Client: The target is the biopolymer transporter ExbD from Zunongwangia: MGINAQSSIENNNVFYLNVFINANKTIYVEEEKTSFQDVQNQVTKMLRKQPFKLDQQIIFRIFGDKDLDMGYIIDVNAEMRKAIQENIKTERYLLETKKLNIDGQNWFQKIDLKALKQ
The starting antibody Fv, each chain numbered sequentially, is: VH: EVQLVESGGGLVQPGRSLKLSCLASGSTSSIGQMKWIRQAPGKGLEWVASIYRDTGNTYYADTVKGRFTISRDNARNTLYLQMTSLRSEDTALYYCAASPSPAYLEAIVFWGPGTVVTVSS VL: EIVLTQSPTTMAASPGEKVTLNCLASSSVDIITWYQQKSGASPKLWIYGTSNLASGVPNRFSGSGSGTSYSLAISSMEAEDVATYYCLHDLNGTTGTFGAGTKLELK

Backbone model:
Amino acid sequence: MGINAQSSIENNNVFYLNVFINANKTIYVEEEKTSFQDVQNQVTKMLRKQPFKLDQQIIFRIFGDKDLDMGYIIDVNAEMRKAIQENIKTERYLLETKKLNIDGQNWFQKIDLKALKQ
Amino acid sequence: EVQLVESGGGLVQPGRSLKLSCLASGSTSSIGQMKWIRQAPGKGLEWVASIYRDTGNTYYADTVKGRFTISRDNARNTLYLQMTSLRSEDTALYYCAASPSPAYLEAIVFWGPGTVVTVSS
Amino acid sequence: EIVLTQSPTTMAASPGEKVTLNCLASSSVDIITWYQQKSGASPKLWIYGTSNLASGVPNRFSGSGSGTSYSLAISSMEAEDVATYYCLHDLNGTTGTFGAGTKLELK
Repeated sequence: MGINAQSSIENNNVFYLNVFINANKTIYVEEEKTSFQDVQNQVTKMLRKQPFKLDQQIIFRIFGDKDLDMGYIIDVNAEMRKAIQENIKTERYLLETKKLNIDGQNWFQKIDLKALKQ
Repeated sequence: EVQLVESGGGLVQPGRSLKLSCLASGSTSSIGQMKWIRQAPGKGLEWVASIYRDTGNTYYADTVKGRFTISRDNARNTLYLQMTSLRSEDTALYYCAASPSPAYLEAIVFWGPGTVVTVSS
Repeated sequence: EIVLTQSPTTMAASPGEKVTLNCLASSSVDIITWYQQKSGASPKLWIYGTSNLASGVPNRFSGSGSGTSYSLAISSMEAEDVATYYCLHDLNGTTGTFGAGTKLELK
């Protein structure tokens, strides 16, 4: 019912929730530095703060340092999925986080998504 | 468009059991979570139980925990509420309800017309 | 455990009057959702995410609030707005607390 196809949001009706993991295993959920144990709660908090419309799609994006163990990235993704308990499309990107100085509030603005997608 | 239709309500004695059903039809793939919500005569709304579609995880109000079981049959698009050890305070109109994905928005968009359960001697 | 206290319990308003219905939470919450229920009908989602109008809800309705204090407002009462309004706080279906409702009547 609330998923009426509003023409103004048809092709751009996606909310990306971004998680960043630097080379030192420091996690940021959006701009908020987050311990592993708090990932689920922080993702829940971020999702619930957004003024979402009922017809929005949610996509998780994980930006991990290229040298991270893939198991750690998978474990963080598993914590994120606990926040919503649905099959959420997740995009994963590998970064050289030391070159991007990604430990501050503006980390997302330094990422060139076009350069990461081949 | 999702339509929900409940069935299985009736008059039962305290201590007995009753199973409610809710048939979902339409674009049921858009449902993220299904719920039972009840309303005692002349009273407000009370959440009873929820079940997530993808994980199958279930949650219950304290007032029904241990007595009621929510379950679903995805192949039949049917939600169930198995009620046991019924008490007079369980007397209510029971609504089947559903939230579209993402269910975390607490937006209960789809409601059935309800089925009446009366528990009395 | 979150308790939602709606006030007033009953309110009457003349056509054209401004109406405000309150929902007070026992401790800070992040989202309040509102439902409209007309006599003899199933509830309808009215306002979600505290301030977003559900599909088909007239623009005279608005929702606002934060922390413990939330409200539903009608800028100009109309006869079709006669209903009981419930607020809800829920953690993605893992808990659920409705207020007791405010019955809005036409004066």

Consultant: Every structure and change in binding discussed here is predicted, not measured.

Client: The first mutant has aspartate in place of heavy-chain Pro102, phenylalanine in place of Tyr104 and serine in place of Phe110. The proline touches target Ile58 and Ile84, the tyrosine target Phe52 and Ile58, and Phe110 nothing consistently. Gain, loss or no change?

Consultant: A large predicted loss, with no reliable binding pose. Charge against greasy isoleucines may be costly, but no replacement is isolated.

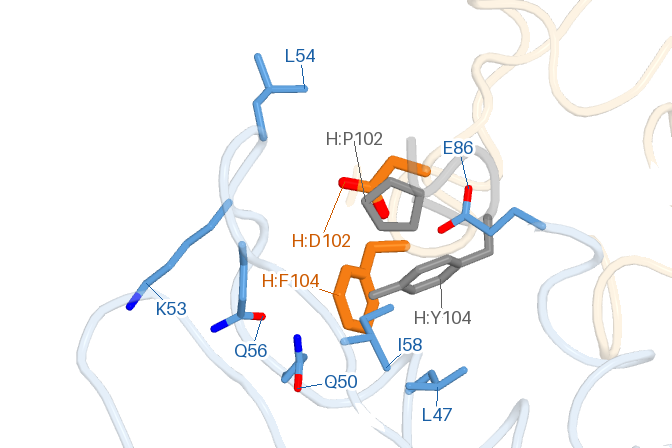
Phenylalanine in place of heavy-chain Tyr104 and aspartate in place of Pro102, near target Leu47, Ile58 and Glu86, with old side chains gray, new ones orange and target residues blue. Throughout, dashed lines are the polar contacts of just the one model drawn; a bond that most other predictions lack is treated as absent in the text.

Client: Characterise leucine in place of heavy-chain Ser99, a CDR-H3 residue without steady target contact.

Consultant: Improved predicted binding, making this the baseline. Leucine makes no steady contact either, while heavy-chain Tyr104 leaves target Phe52 and light-chain Asn92 loses its hydrogen bond to target Arg48. The contacts don't explain the gain; perhaps leucine steadies the loop.

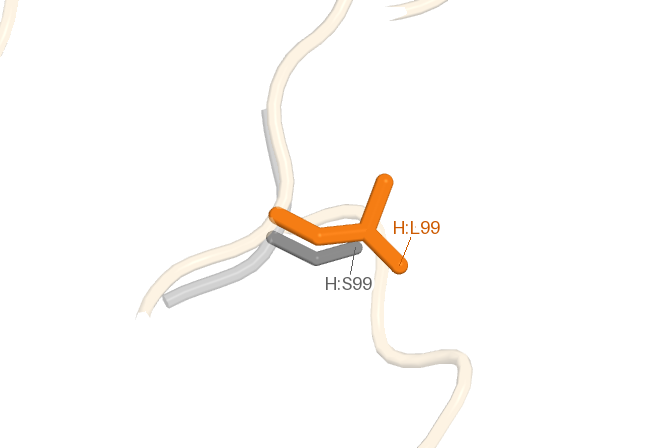
Leucine in place of heavy-chain Ser99, with no target residue near enough to draw.

Client: Light-chain Ile31 rests against target Arg48. Which way does tyrosine in its place shift affinity?

Consultant: Downward; predicted affinity drops, and the pose becomes uncertain. The ring may be too bulky beside Arg48.

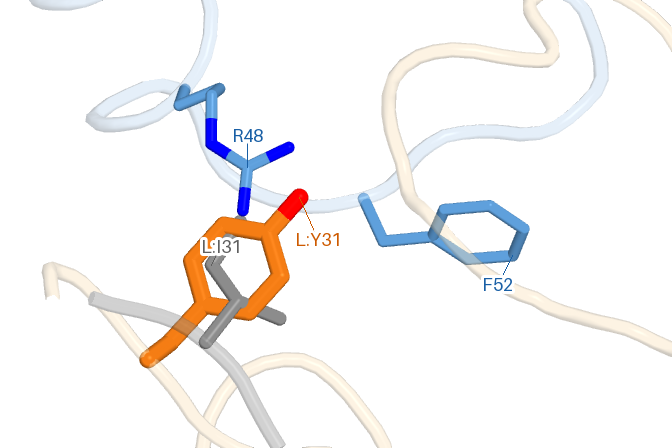
Tyrosine in place of light-chain Ile31, near target Arg48 and Phe52.

Client: Heavy-chain Thr55 hydrogen-bonds to target Gln85, heavy-chain Ala103's backbone to target Glu86, and light-chain Leu91 touches target Arg48. What do glutamate, isoleucine and glutamate in their respective places do?

Consultant: They severely impair modelled binding, leaving no trustworthy pose. Crowding or added negative charge could be responsible.

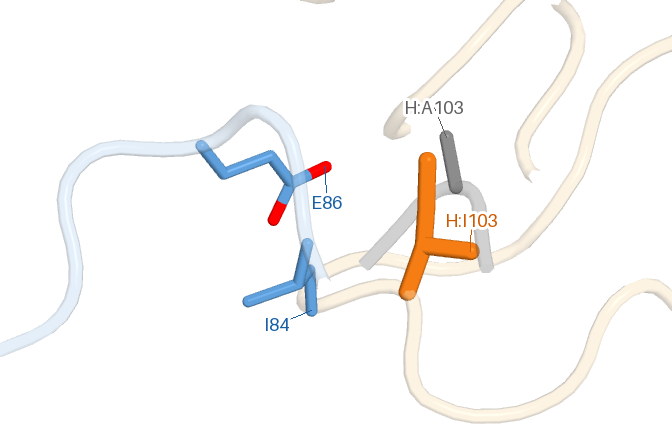
Isoleucine in place of heavy-chain Ala103, near target Ile84 and Glu86.

Client: Take aspartate in place of heavy-chain Pro102, phenylalanine in place of heavy-chain Leu105 and asparagine in place of light-chain His89. The originals touch target Ile58, Phe52 and, faintly, Arg48, respectively. Gain, loss or neither?

Consultant: A large computed loss, with no settled pose. Aspartate at 102 recurs, making it a suspect, though never alone.

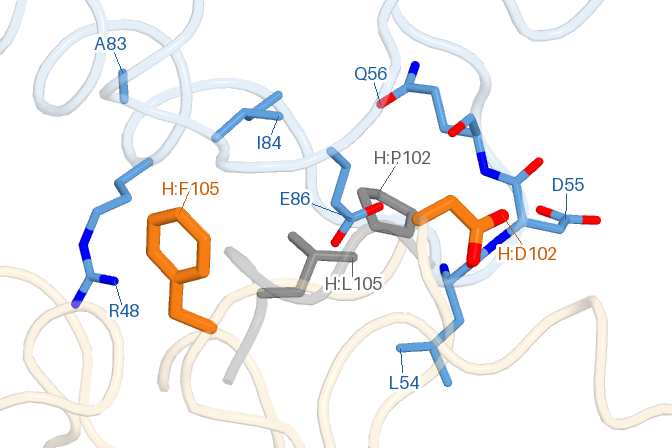
Aspartate in place of heavy-chain Pro102 and phenylalanine in place of Leu105, overlaid on the baseline pose near target Arg48, Leu54 and Ile84.

Client: Heavy-chain Tyr104 now nestles among target Leu47, Arg48, Ile58 and Ile84, its backbone hydrogen-bonding to Arg48. How would you characterise histidine in its place?

Consultant: Predicted binding is about unchanged, so the baseline stays. Histidine keeps only the Leu47 and Ile84 contacts, while heavy-chain Tyr59 settles against target Gln85. A smaller ring apparently suffices.

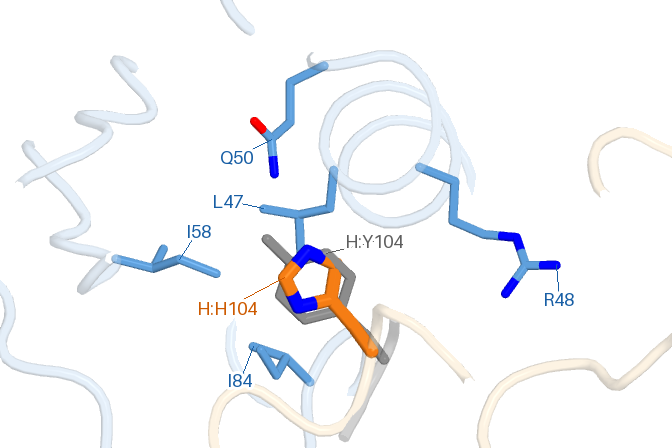
Histidine in place of heavy-chain Tyr104, near target Leu47, Arg48 and Ile84.

Client: Consider tyrosine in place of heavy-chain Pro102, lysine in place of light-chain Tyr48 and glutamate in place of light-chain Asp90. The first two originals touch target Ile58 and Phe52, respectively; Asp90 makes a backbone hydrogen bond to target Arg48. Where does affinity move?

Consultant: Steeply downward in the prediction, without a dependable pose. Proline's rigidity may matter, but the other replacements cloud that inference.

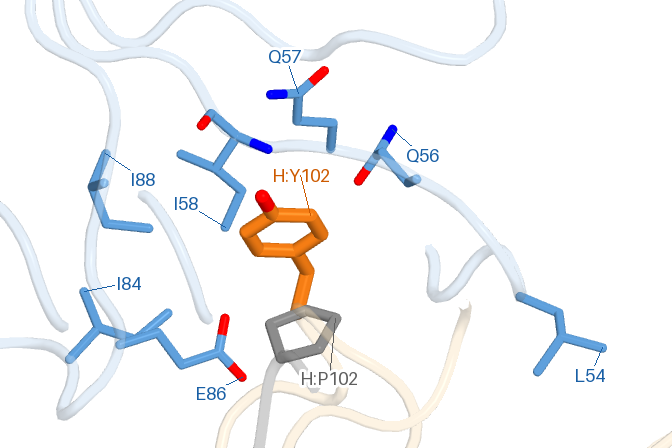
Tyrosine in place of heavy-chain Pro102, near target Gln56, Ile58 and Ile84.

Client: Explain the effect of tyrosine in place of heavy-chain Ala103, valine in place of Leu105 and tryptophan in place of Glu106. These give, respectively, a backbone hydrogen bond to target Glu86, contact with target Phe52 and a salt bridge to target Arg48.

Consultant: They greatly impair expected binding, and no convincing pose emerges. Two new large rings could overcrowd the loop.

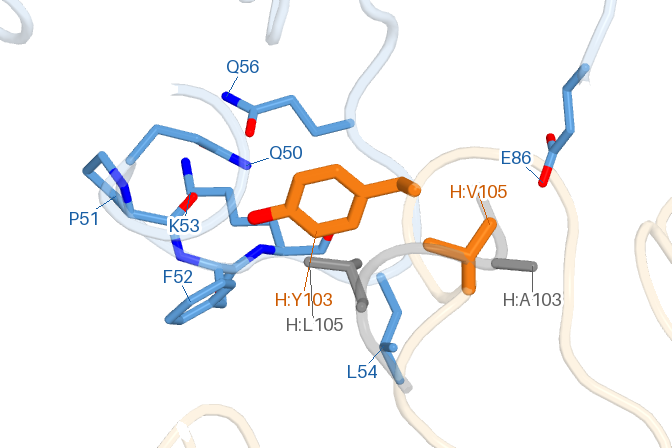
Tyrosine in place of heavy-chain Ala103 and valine in place of Leu105, overlaid on the baseline pose near target Phe52, Leu54 and Glu86.

Client: Try leucine in place of heavy-chain Tyr104, tyrosine in place of light-chain Asp90 and leucine in place of light-chain Asn92. Tyr104 and Asp90 bond to target Arg48 through their backbones, and Asn92 to target Ala83's backbone. Gain, loss or no change?

Consultant: A predicted loss. Leu104 touches target Phe52, Ile58 and Ile84 but leaves Arg48, and heavy-chain Glu106 loses its salt bridge. Tyr90 keeps the backbone bond, while Leu92 merely grazes the target. Removing polar side chains near Arg48 may hurt.

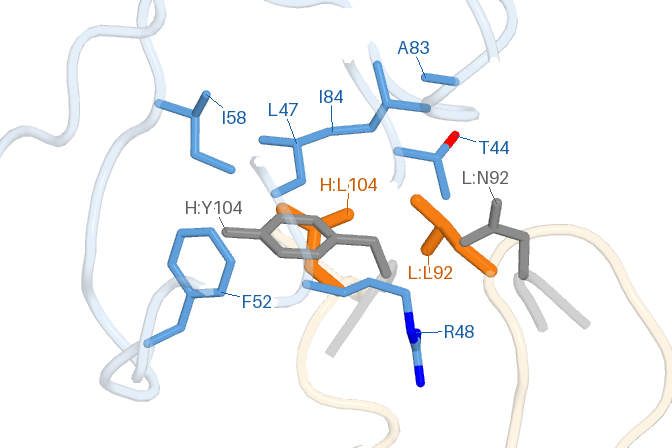
Leucine in place of both heavy-chain Tyr104 and light-chain Asn92, near target Arg48, Ala83 and Ile84.

Client: Characterise leucine alone in place of heavy-chain Tyr104, amid target Leu47, Arg48, Ile58 and Ile84.

Consultant: Essentially unchanged predicted binding; the baseline stands. Leucine keeps the backbone bond and all those neighbours except Ile58. A ring seems unnecessary, so the previous loss probably involves the light-chain replacements.

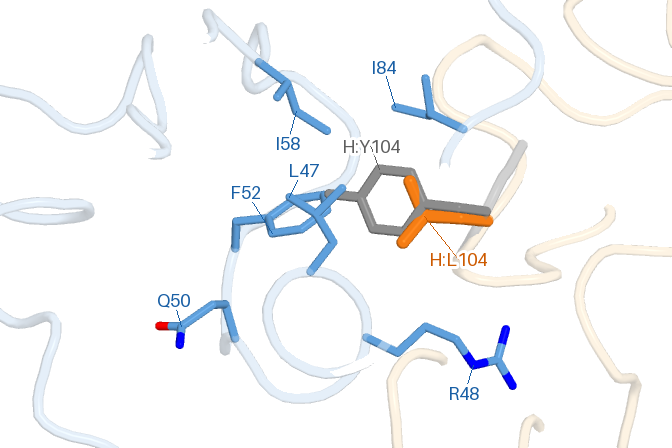
Leucine in place of heavy-chain Tyr104, near target Leu47, Arg48 and Ile84.

Client: Heavy-chain Asp54 touches target Glu86 and bonds to target Asn87's backbone; light-chain Ile31 touches target Arg48, and light-chain Asn92 bonds to target Ala83. Which way does affinity go with serine, tyrosine and glycine in their respective places?

Consultant: Far downward, as modelled, with the pose unresolved. Tyrosine at 31 is unfavorable alone, and lost hydrogen bonds may compound that.

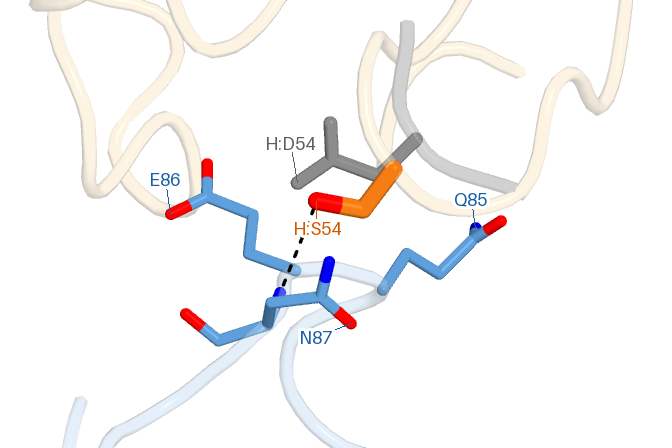
Serine in place of heavy-chain Asp54, near target Gln85, Glu86 and Asn87.

Client: What do phenylalanine in place of heavy-chain Tyr52, histidine in place of heavy-chain Tyr104 and threonine in place of light-chain Tyr48 do? Those tyrosines meet target Gln85, the patch around Leu47, and Phe52, respectively.

Consultant: They enhance predicted binding, and all three enter the baseline. The phenylalanine and threonine keep their predecessors' partners. His104 touches target Leu47, Arg48 and Ile84, hydrogen-bonding to Leu47's backbone and, through its own backbone, to Arg48. Heavy-chain Tyr59, Pro100 and Leu105 gain contact with target Gln85, Phe52 and Arg48, respectively, though Glu106's salt bridge goes. Histidine alone is about neutral, so the gain probably needs one or both companions; the smaller threonine might let CDR-H3 settle closer.

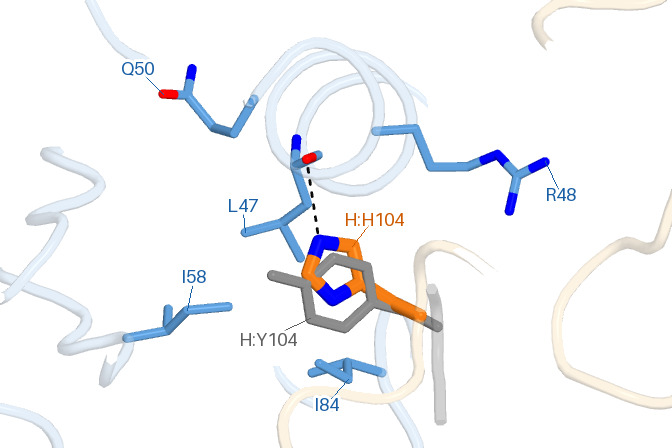
Histidine in place of heavy-chain Tyr104, near target Leu47, Arg48 and Ile84.

Client: Heavy-chain Ala103 bonds to target Glu86 through its backbone. Gain, loss or no change from serine in its place?

Consultant: A predicted gain, and the baseline takes it. Serine keeps that bond and adds another from its side chain; a small hydroxyl probably suits the carboxylate. Heavy-chain Ser101 stops bonding to Glu86, but heavy-chain Asp54's like charge no longer sits close to it, and light-chain Asn92 gains a backbone bond to target Gln85.

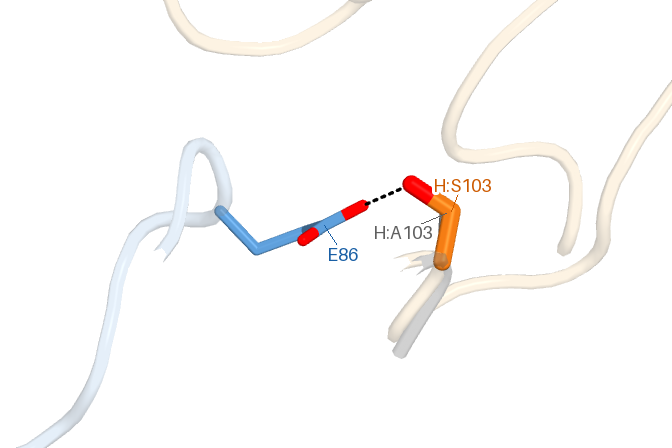
Serine in place of heavy-chain Ala103, beside target Glu86.

Client: Characterise arginine in place of heavy-chain Ser103, tryptophan in place of heavy-chain His104 and aspartate in place of light-chain His89. The first two originals bond to target Glu86 and Leu47, respectively; His89 brushes target Arg48.

Consultant: Badly impaired predicted binding, with no credible pose. Arginine could complement Glu86's charge, but it and tryptophan may be too large; their effects aren't separable from the aspartate's.

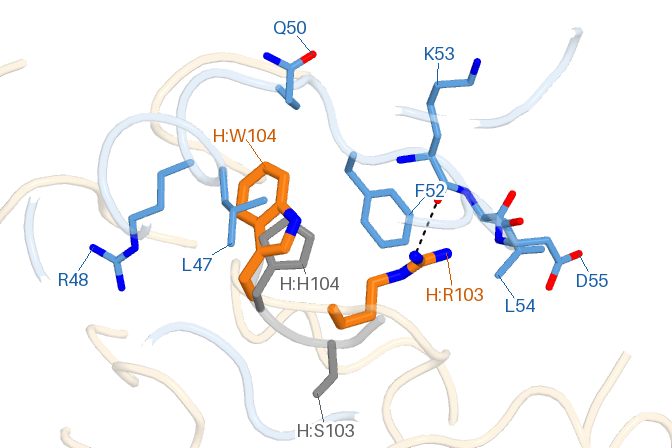
Tryptophan in place of heavy-chain His104 and arginine in place of Ser103, near target Leu47, Arg48 and Phe52.

Client: Heavy-chain Tyr59 lies against target Gln85 and hydrogen-bonds to it. Where does arginine in its place send affinity?

Consultant: Neither way appreciably, as computed, so the baseline holds. Arginine only skims Gln85, and light-chain Asn92 loses its bond there. Other heavy-chain contacts to Gln85 may suffice.

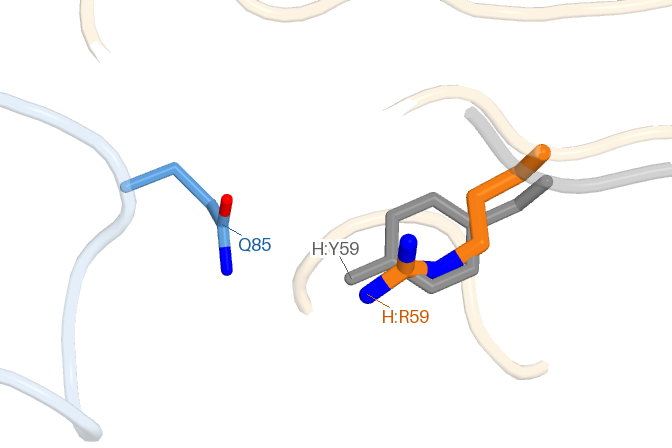
Arginine in place of heavy-chain Tyr59, beside target Gln85.

Client: What does glutamate do in place of heavy-chain Ser103, which bonds twice to target Glu86?

Consultant: It sharply impairs predicted binding. The backbone bond survives, but two negative side chains now meet and probably repel. Heavy-chain Ser101 regains Glu86, while light-chain Leu91 leaves target Arg48 and light-chain Asn92 trades target Ala83 and Gln85 for Arg48.

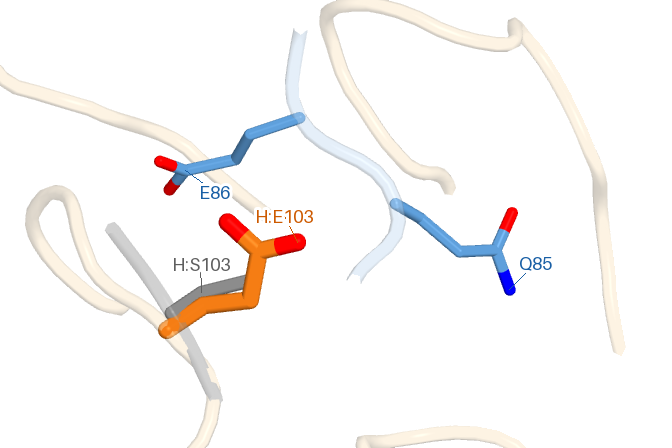
Glutamate in place of heavy-chain Ser103, near target Gln85 and Glu86.

Client: Which design comes out best?

Consultant: The one with heavy-chain Phe52, Leu99, Ser103 and His104, plus light-chain Thr48. It has a confidently modelled interface and is predicted to bind far better than the start: VH: EVQLVESGGGLVQPGRSLKLSCLASGSTSSIGQMKWIRQAPGKGLEWVASIFRDTGNTYYADTVKGRFTISRDNARNTLYLQMTSLRSEDTALYYCAALPSPSHLEAIVFWGPGTVVTVSS VL: EIVLTQSPTTMAASPGEKVTLNCLASSSVDIITWYQQKSGASPKLWITGTSNLASGVPNRFSGSGSGTSYSLAISSMEAEDVATYYCLHDLNGTTGTFGAGTKLELK

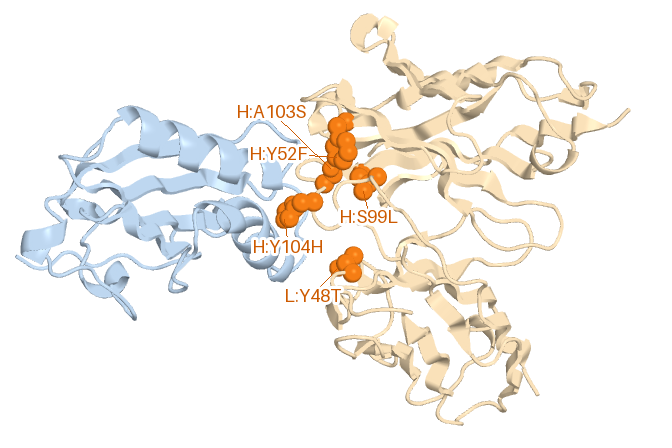
The whole final complex, target pale blue and binder pale orange, with side chains that differ from the start as orange spheres.

Client: What does this target want from a binder?

Consultant: The predictions favor a small hydrogen-bond donor at heavy-chain 103 for target Glu86, and leucine over serine at heavy-chain 99. Heavy-chain 104 accepts histidine, leucine or tyrosine against target Leu47 and Ile84. Nonpolar heavy-chain Pro100, Pro102 and Leu105 cover target Phe52, Leu54 and Ile58.

Target Gln85 and Asn87 take hydrogen bonds from heavy-chain Asp54, Thr55 and Asn57, while position 59 tolerates arginine. Target Arg48 is held by light-chain Asp30's salt bridge, Asp90's backbone, Ile31 and Leu91; heavy-chain Glu106's salt bridge appears dispensable.

The predictions disfavor glutamate at heavy-chain 103 and tyrosine at light-chain 31. Bulky residues at heavy-chain 103 and replacements of Pro102 also look risky, though that evidence comes only from combined mutants.